# Substitutions in a minibinder against a Chloroflexota Rieske protein

The binder covered a surface made largely of loops, flanked by strands and a short helical segment, on a Rieske domain-containing protein from Chloroflexota. This surface mixed aromatic and aliphatic side chains with charged ones, and the 81-residue minibinder met it with its first and third helices.

Target sequence: MSAFVGVARVSDFREGKIRRCFIEGREIGVVLWRGRFYAFSNRCPHADFQLHFGYVEDDKVHCPIHYAEFEIDSGRAVYGPWGVGDLPVYAVRVEGEEVQVALGDVGQA

Starting binder sequence: SKEAKRLLRKAQKTSDAFQEVLAELKLNGESEEAQKIARKALKAAKKFVRKLEAGEYTKDDIREHISELRGFKEELEEALQ

Backbone model:
Amino acid sequence: MSAFVGVARVSDFREGKIRRCFIEGREIGVVLWRGRFYAFSNRCPHADFQLHFGYVEDDKVHCPIHYAEFEIDSGRAVYGPWGVGDLPVYAVRVEGEEVQVALGDVGQA
Amino acid sequence: SKEAKRLLRKAQKTSDAFQEVLAELKLNGESEEAQKIARKALKAAKKFVRKLEAGEYTKDDIREHISELRGFKEELEEALQ
């Protein structure tokens, strides 16, 4: 079981710019997109490439080296040149001016 | 075409990504070996952008480019250990 952990302030984000954050040694990507915050693994499931070097367009997270695309809310892979695993996603909330992420129960297995 | 423009945009974003990688490596004081690998990846990314701008590419070219970039990422990870 994981608690919400503060990772950045709301004012630290620019629309569509993925920030790399660390929670318990895991790399987590966090982004502000169309008024909402999203959190996901900062590592692309195919190439293990850091997604904070990628980008968000059309409600999708884009990996810049495989051209993979993942739905920003579900992490479901929707495009890629080879079989593409889904991007792990995490709960995010805002408390005051603090953006917080919970890794959830999936990481305990 | 619309697909050609989309592909070019993706290739330009790859170039931007490796510029950011190189900048981060420099900021963190990483080895010259790691920085050289990132510069090679950036050069390959920029070369592919020029190939797409010329309109002379195939699906095999795209696959080979993606494979090349994966190779650079693997070399970089090894250099950073």

The structures and binding effects described here, however plausible, were computed rather than measured. A script chose the substitutions, all in the binder, and each mutant was compared with its parent sequence, the best design up to that point.

## E24R/F48M/I66T

Binder Glu24 formed a salt bridge with target Arg20 and lay against Phe53. Binder Ile66 rested on target His66 and Tyr67, the latter only grazed by binder Phe48. In essence, E24R/F48M/I66T pushed predicted binding sharply downward.

Arg24 placed a positive charge beside target Arg20, while the smaller, more polar Thr66 met target Ile65, His66 and Trp82. Repulsion and poorer hydrophobic packing may both have contributed.

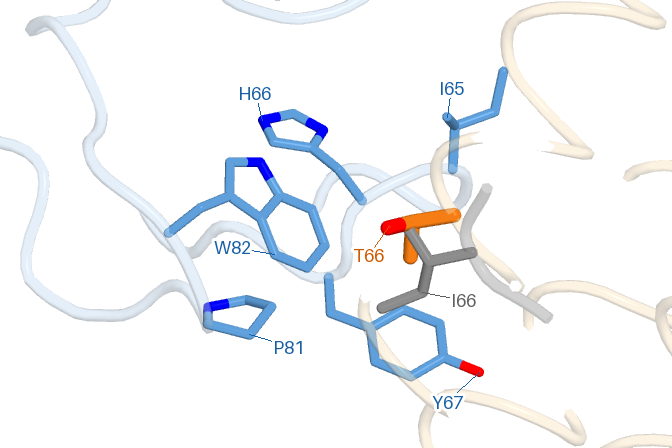
I66T beside target Ile65, His66, Tyr67, Pro81 and Trp82, with the old side chain gray, the new one orange and target residues blue. Throughout, dashed lines are the polar contacts of just the one model drawn; the text counts only contacts that most of the models share.

## E20K/L69K

Binder Glu20 paired with target Lys17 and touched Phe53, and binder Leu69 contacted target Ile65. Under E20K/L69K, interaction with the target was predicted to be disfavoured.

Lys20 kept only the Phe53 contact. Lys69 stayed on target Ile65 and hydrogen-bonded to the backbone there and at Pro64, but binder Leu7, Arg9 and Phe18 lost packing. The new bonds perhaps could not repay the cost of bringing a charge against a nonpolar patch.

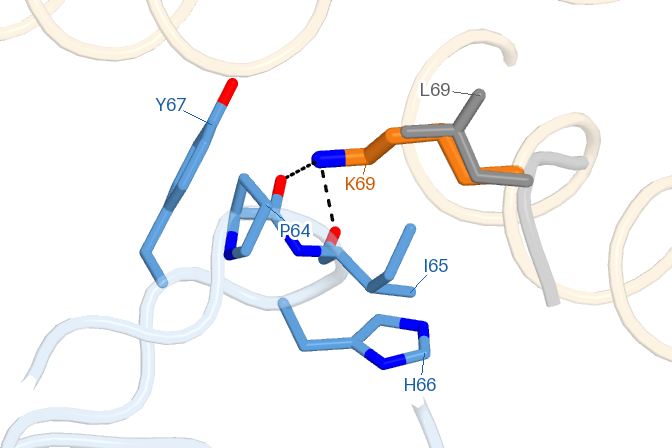
L69K beside target Pro64, Ile65, His66 and Tyr67.

## K26H/K73F

Binder Lys26 had no stable partner. Binder Lys73 formed a salt bridge with target Asp48, bonded to the Ala47 backbone and lay along Phe49 and Ile65. According to the model, K26H/K73F likely diminished binding.

His26 remained unengaged, and Phe73 retained only target Phe49. An aromatic ring cannot replace the polar interactions of a lysine, which probably mattered here.

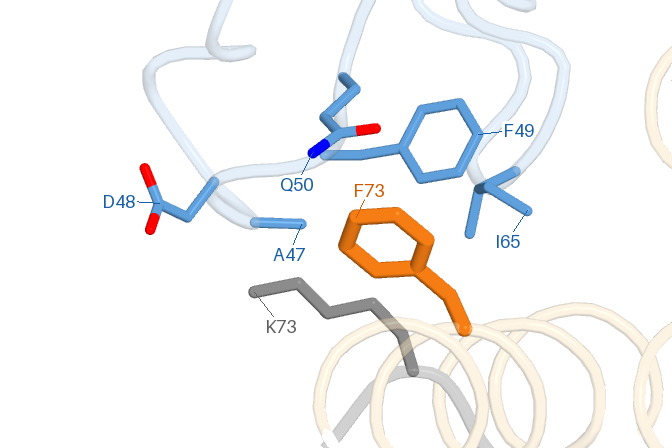
K73F among target Ala47, Asp48, Phe49, Gln50 and Ile65.

## E24Y/K73E/E77P

Binder Glu24, Lys73 and Glu77 formed salt bridges with target Arg20, Asp48 and Arg43, respectively. The modelled complex bearing E24Y/K73E/E77P was likely looser than that of the parent sequence.

Tyr24 merely brushed target Arg20, Glu73 kept only Phe49, and Pro77 had no lasting contact. New backbone hydrogen bonds from binder Leu80 to target Arg20 and Gln50 apparently did not compensate for the lost charge pairs.

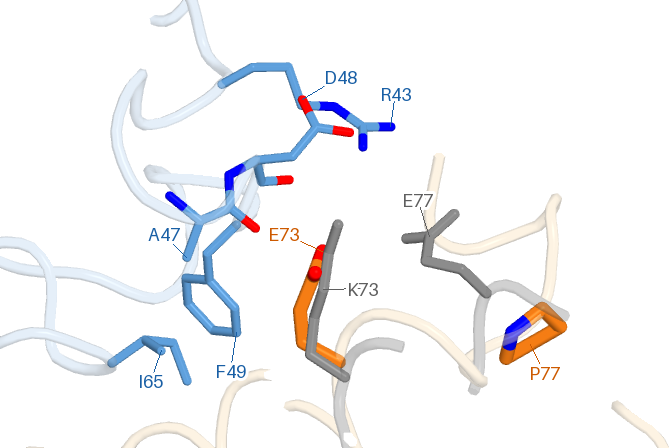
K73E and E77P near target Arg43, Ala47, Asp48, Phe49 and Ile65.

## K13D/E20D

In the binder's first helix, Lys13 lay on target Tyr55, and Glu20 engaged target Lys17 and Phe53. The prediction marked K13D/E20D as probably a much worse binder.

No reliable bound arrangement emerged, so contacts could not explain the result. Aspartate suits helices poorly, and at position 13 it might also have been repelled by target Glu57.

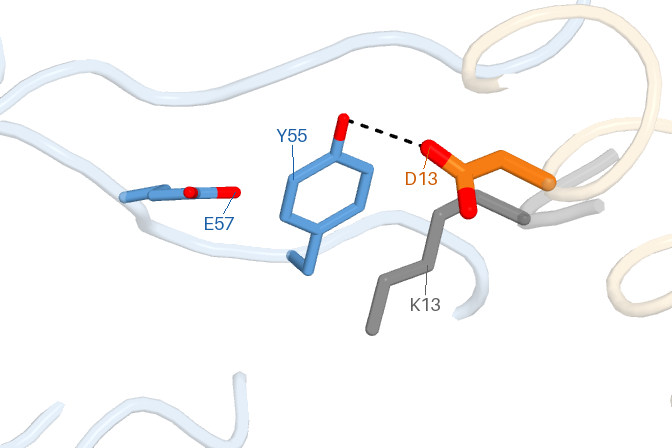
K13D beside target Tyr55 and Glu57.

## T14L/E20D/R70M

Binder Thr14 hydrogen-bonded to the backbone of target Pro64, Glu20 paired with target Lys17, and Arg70 leaned on target His66. The computed affinity of T14L/E20D/R70M decreased greatly.

This mutant could not be placed on the target with confidence. Leucine lacks threonine's hydroxyl, making the loss of the backbone bond one plausible cause.

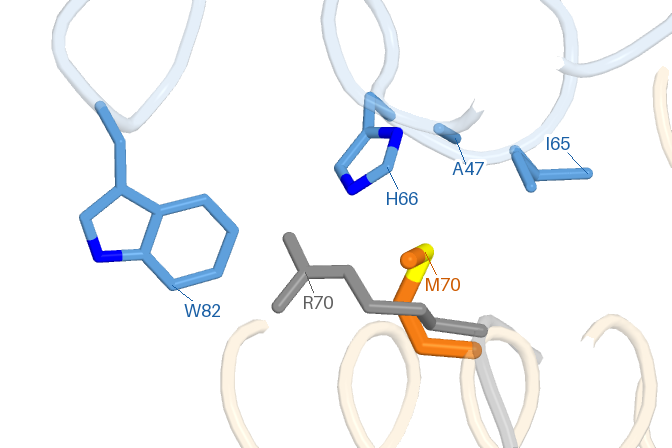
R70M, with the mutant laid onto the parent's pose, near target Ala47, Ile65, His66 and Trp82.

## E20D/I66F/R70H

Binder Glu20 contacted target Lys17 and Phe53. In the third helix, Ile66 and Arg70 shared target His66, with Ile66 also reaching Tyr67. Overall, E20D/I66F/R70H pushed predicted binding upward, and this mutant became the parent sequence.

Phe66 kept isoleucine's partners, extended to target Pro81 and made a backbone hydrogen bond with His66. His70 touched target Ala47 and His66, while Asp20 retained Phe53 without the salt bridge. The broader aromatic surface at position 66 was a plausible source of the gain, although it was not tested alone. Asp20, also present in the two preceding mutants, was evidently tolerable in this setting.

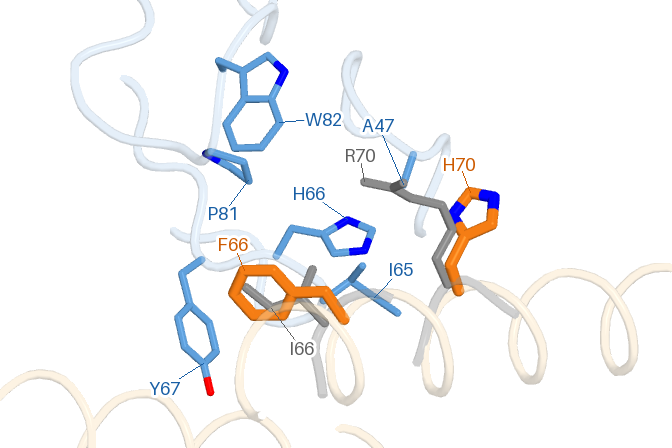
I66F and R70H against target Ala47, Ile65, His66, Tyr67, Pro81 and Trp82.

## H70Q/E77D

Binder His70 rested on target Ala47 and His66, while binder Glu77 paired with target Arg43 but sat near the like-charged Asp48. Under H70Q/E77D, interaction was expected to be favoured, and both substitutions were carried forward.

Gln70 touched only target His66, Asp77 had no persistent partner, and binder Lys73 now lay near the positive target Arg43. These contacts did not readily explain the gain, though relief of the repulsion from Asp48 may have helped.

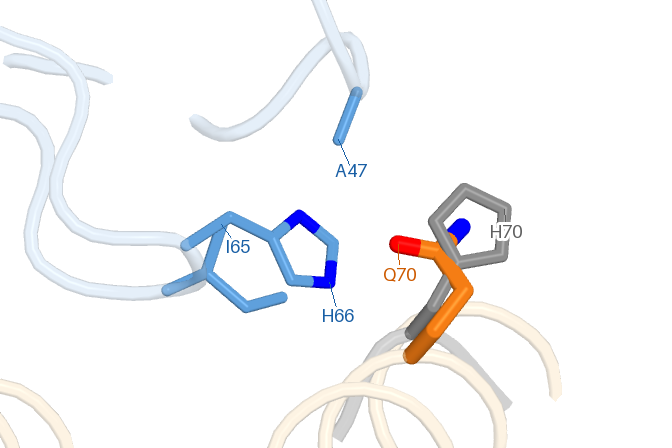
H70Q beside target Ala47, Ile65 and His66.

## K10L/Q70R

Binder Lys10 lay across target Tyr67 and formed a salt bridge with Glu69, and binder Gln70 contacted target His66. The model indicated that K10L/Q70R likely weakened binding.

Leu10 preserved the Tyr67 contact but could not pair with Glu69, a probable cost. Arg70 hydrogen-bonded to target His46 instead of resting on His66.

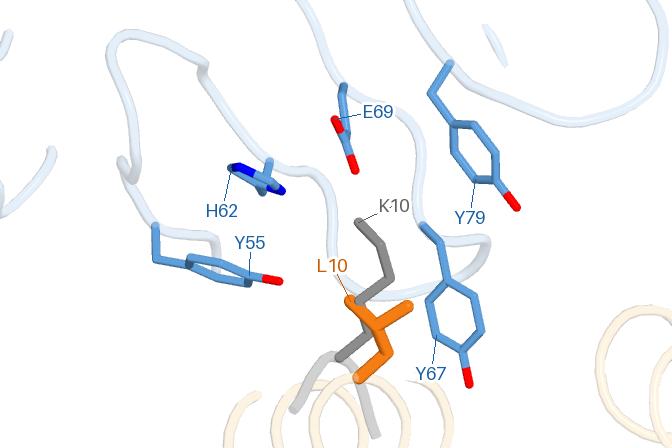
K10L among target Tyr55, His62, Tyr67, Glu69 and Tyr79.

## A17P/L69F

Binder Ala17 nestled against target Phe53 and Pro64, and binder Leu69 against target Ile65. The complex bearing A17P/L69F was predicted to be far looser than that of the parent sequence.

The binding geometry was left uncertain. Proline lacks the amide hydrogen needed within a helix and may have distorted the first one, while Phe69 may have been too bulky.

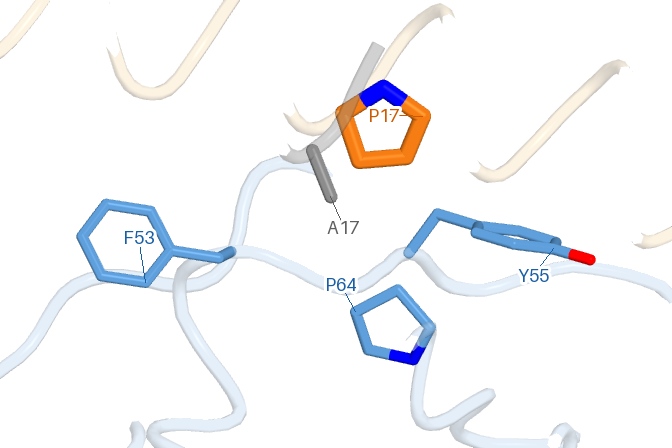
A17P beside target Phe53, Tyr55 and Pro64.

## V21A/F66K

Binder Val21 touched target Phe53, and binder Phe66 spanned target His66, Tyr67 and Pro81. V21A/F66K was computed to be, in all likelihood, a much poorer binder.

Ala21 still reached Phe53. Lys66 kept target His66 and Tyr67 but lost Pro81 and the backbone hydrogen bond. Together with the threonine mutant, this suggested a preference for a large hydrophobic residue at position 66.

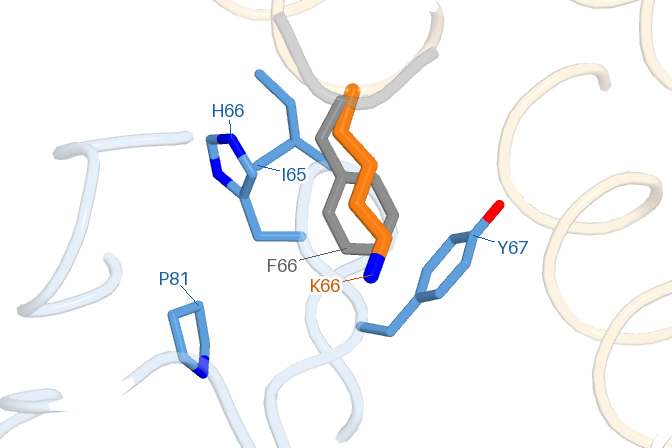
F66K against target Ile65, His66, Tyr67 and Pro81.

## K10Y/K73P

Binder Lys10 engaged target Tyr67 and Glu69, while binder Lys73 contacted target Ala47, Asp48, Phe49 and Ile65. The predicted affinity of K10Y/K73P fell steeply.

Tyr10 lay against target Tyr67 and Tyr79 and hydrogen-bonded to Glu69, whereas Pro73 kept only Phe49 and Ile65. Both lysine salt bridges disappeared, as did that of binder Glu24, and binder Ala17 and Asp20 left target Phe53. Proline may also have disturbed the third helix.

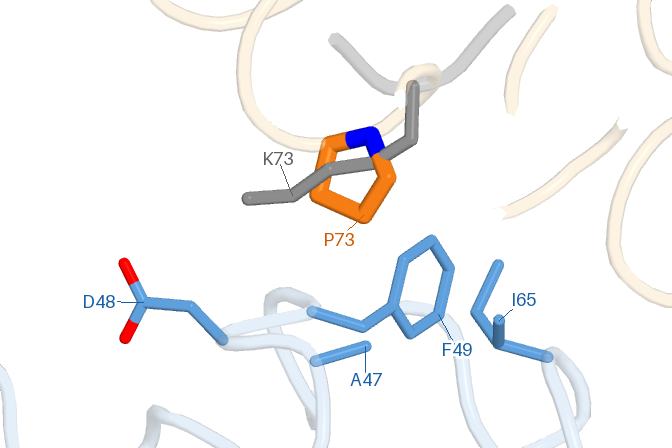
K73P near target Ala47, Asp48, Phe49 and Ile65.

## K10E/D20N

Binder Lys10 paired with target Glu69 while lying on Tyr67, and binder Asp20 touched target Phe53. Put simply, K10E/D20N moved modelled binding downward.

Asn20 retained its contact. Glu10 stayed on target Tyr67 and gained a hydrogen bond to Tyr55, but brought a negative charge close to Glu69. Every replacement tried for Lys10 had thus removed the same salt bridge, hinting that its charge mattered.

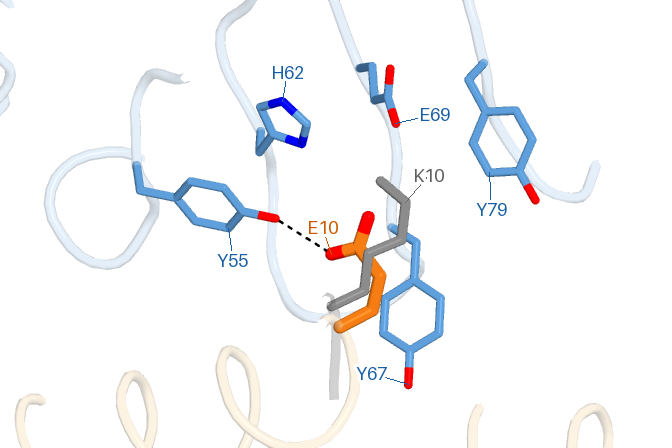
K10E among target Tyr55, His62, Tyr67, Glu69 and Tyr79.

## A17M/F18S/E24A

Binder Ala17 met target Phe53 and Pro64, Phe18 met target Phe49, and Glu24 engaged target Arg20, His52 and Phe53. Under A17M/F18S/E24A, interaction was predicted to be strongly disfavoured.

Met17 added target Phe49 to alanine's contacts, but Ser18 and Ala24 disengaged. The start of the first helix gained contacts with target Tyr79, while binder Phe66 lost Pro81 and its backbone bond, suggesting that the binder had shifted on the surface.

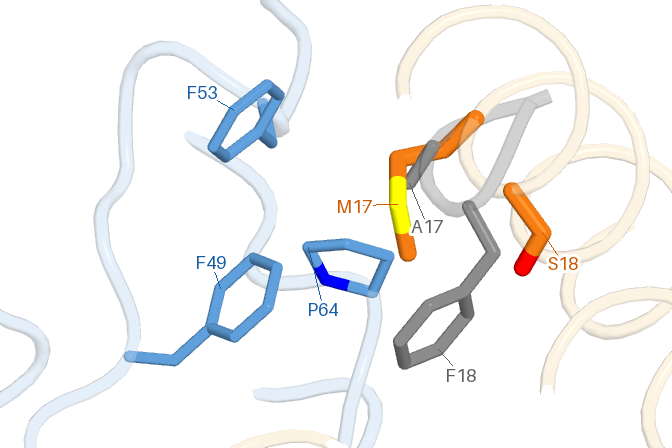
A17M and F18S beside target Phe49, Phe53 and Pro64.

## T14L/H65S

Binder Thr14 sat against target Pro64 and bonded to its backbone, whereas binder His65 scarcely reached target Tyr67. By the model's account, T14L/H65S likely diminished binding severely.

No dependable placement was found. Both mutants containing Leu14 behaved this way, which pointed to a need for the small, hydrogen-bonding threonine, though neither isolated the substitution.

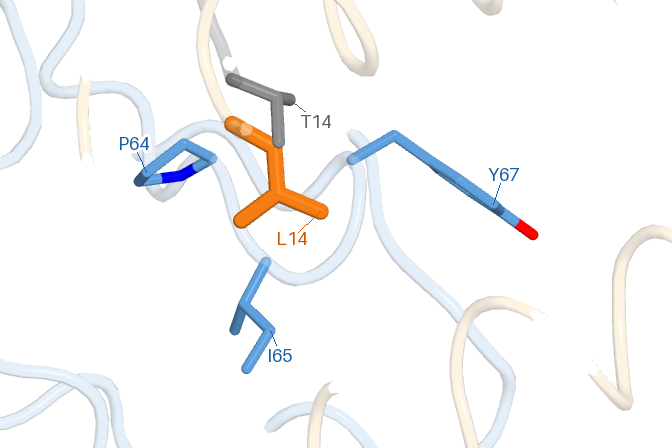
T14L beside target Pro64, Ile65 and Tyr67.

## R9H/L69I

Binder Arg9 formed a salt bridge with target Glu57, and binder Leu69 rested on target Ile65. The modelled complex bearing R9H/L69I was likely tighter than that of the parent sequence, and both substitutions were kept.

His9 lay against Glu57 and hydrogen-bonded to it, while Ile69 maintained its hydrophobic contact. Target Ile65 regained binder Phe18 and lost binder Lys73. A closer fit at either substituted position could have accounted for the gain.

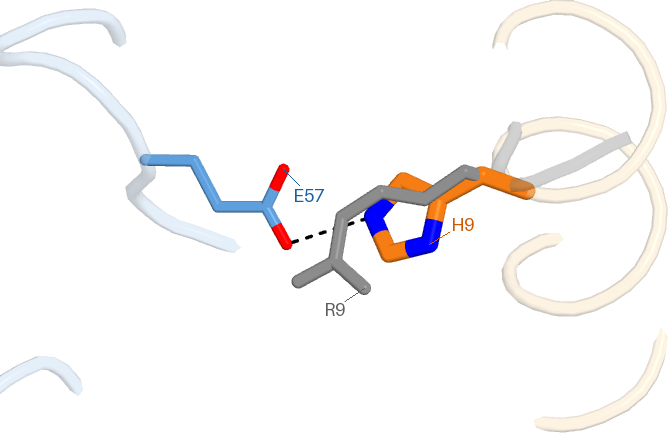
R9H beside target Glu57.

## R9H/E20D/I66F/L69I/R70Q/E77D

The best design accumulated these six substitutions and was predicted to bind far better than the starting sequence, with a confidently modelled interface.

Final binder sequence: SKEAKRLLHKAQKTSDAFQDVLAELKLNGESEEAQKIARKALKAAKKFVRKLEAGEYTKDDIREHFSEIQGFKEELDEALQ

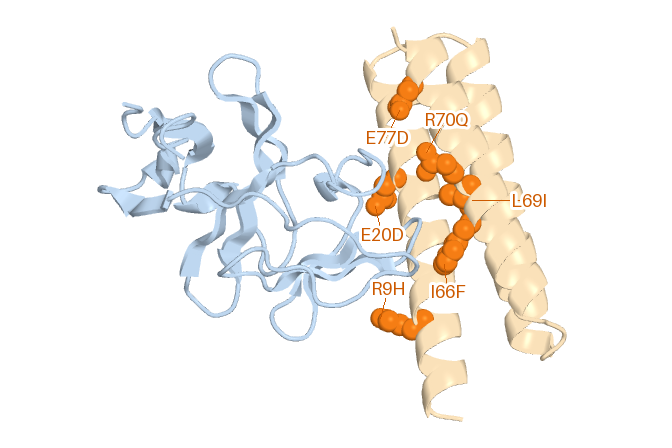
The final complex, with the target pale blue, the binder pale orange and side chains that differ from the start as orange spheres.

Because substitutions always came in groups, the preferences of individual positions remained inferences. In the binder's first helix, the predictions favoured threonine at 14 for the backbone of target Pro64, with nonpolar Ala17, Phe18 and Val21 covering target Phe49, Phe53, Pro64 and Ile65. In the third helix, they favoured an aromatic residue at 66 across target His66, Tyr67 and Pro81, and a branched aliphatic residue at 69 against target Ile65.

Around this core, the predictions favoured complementary charges: binder Lys10 for target Glu69, Lys73 for target Asp48, Glu24 for target Arg20, and Lys13, supported by the hydrogen bond of His9, for target Glu57. The salt bridges of binder positions 20 and 77 appeared dispensable, and position 70 accepted different polar residues. The predictions disfavoured mutants that put proline in the contacting helices, reversed the paired charges, placed leucine at 14, or introduced polar side chains at the hydrophobic positions 18, 66 and 69.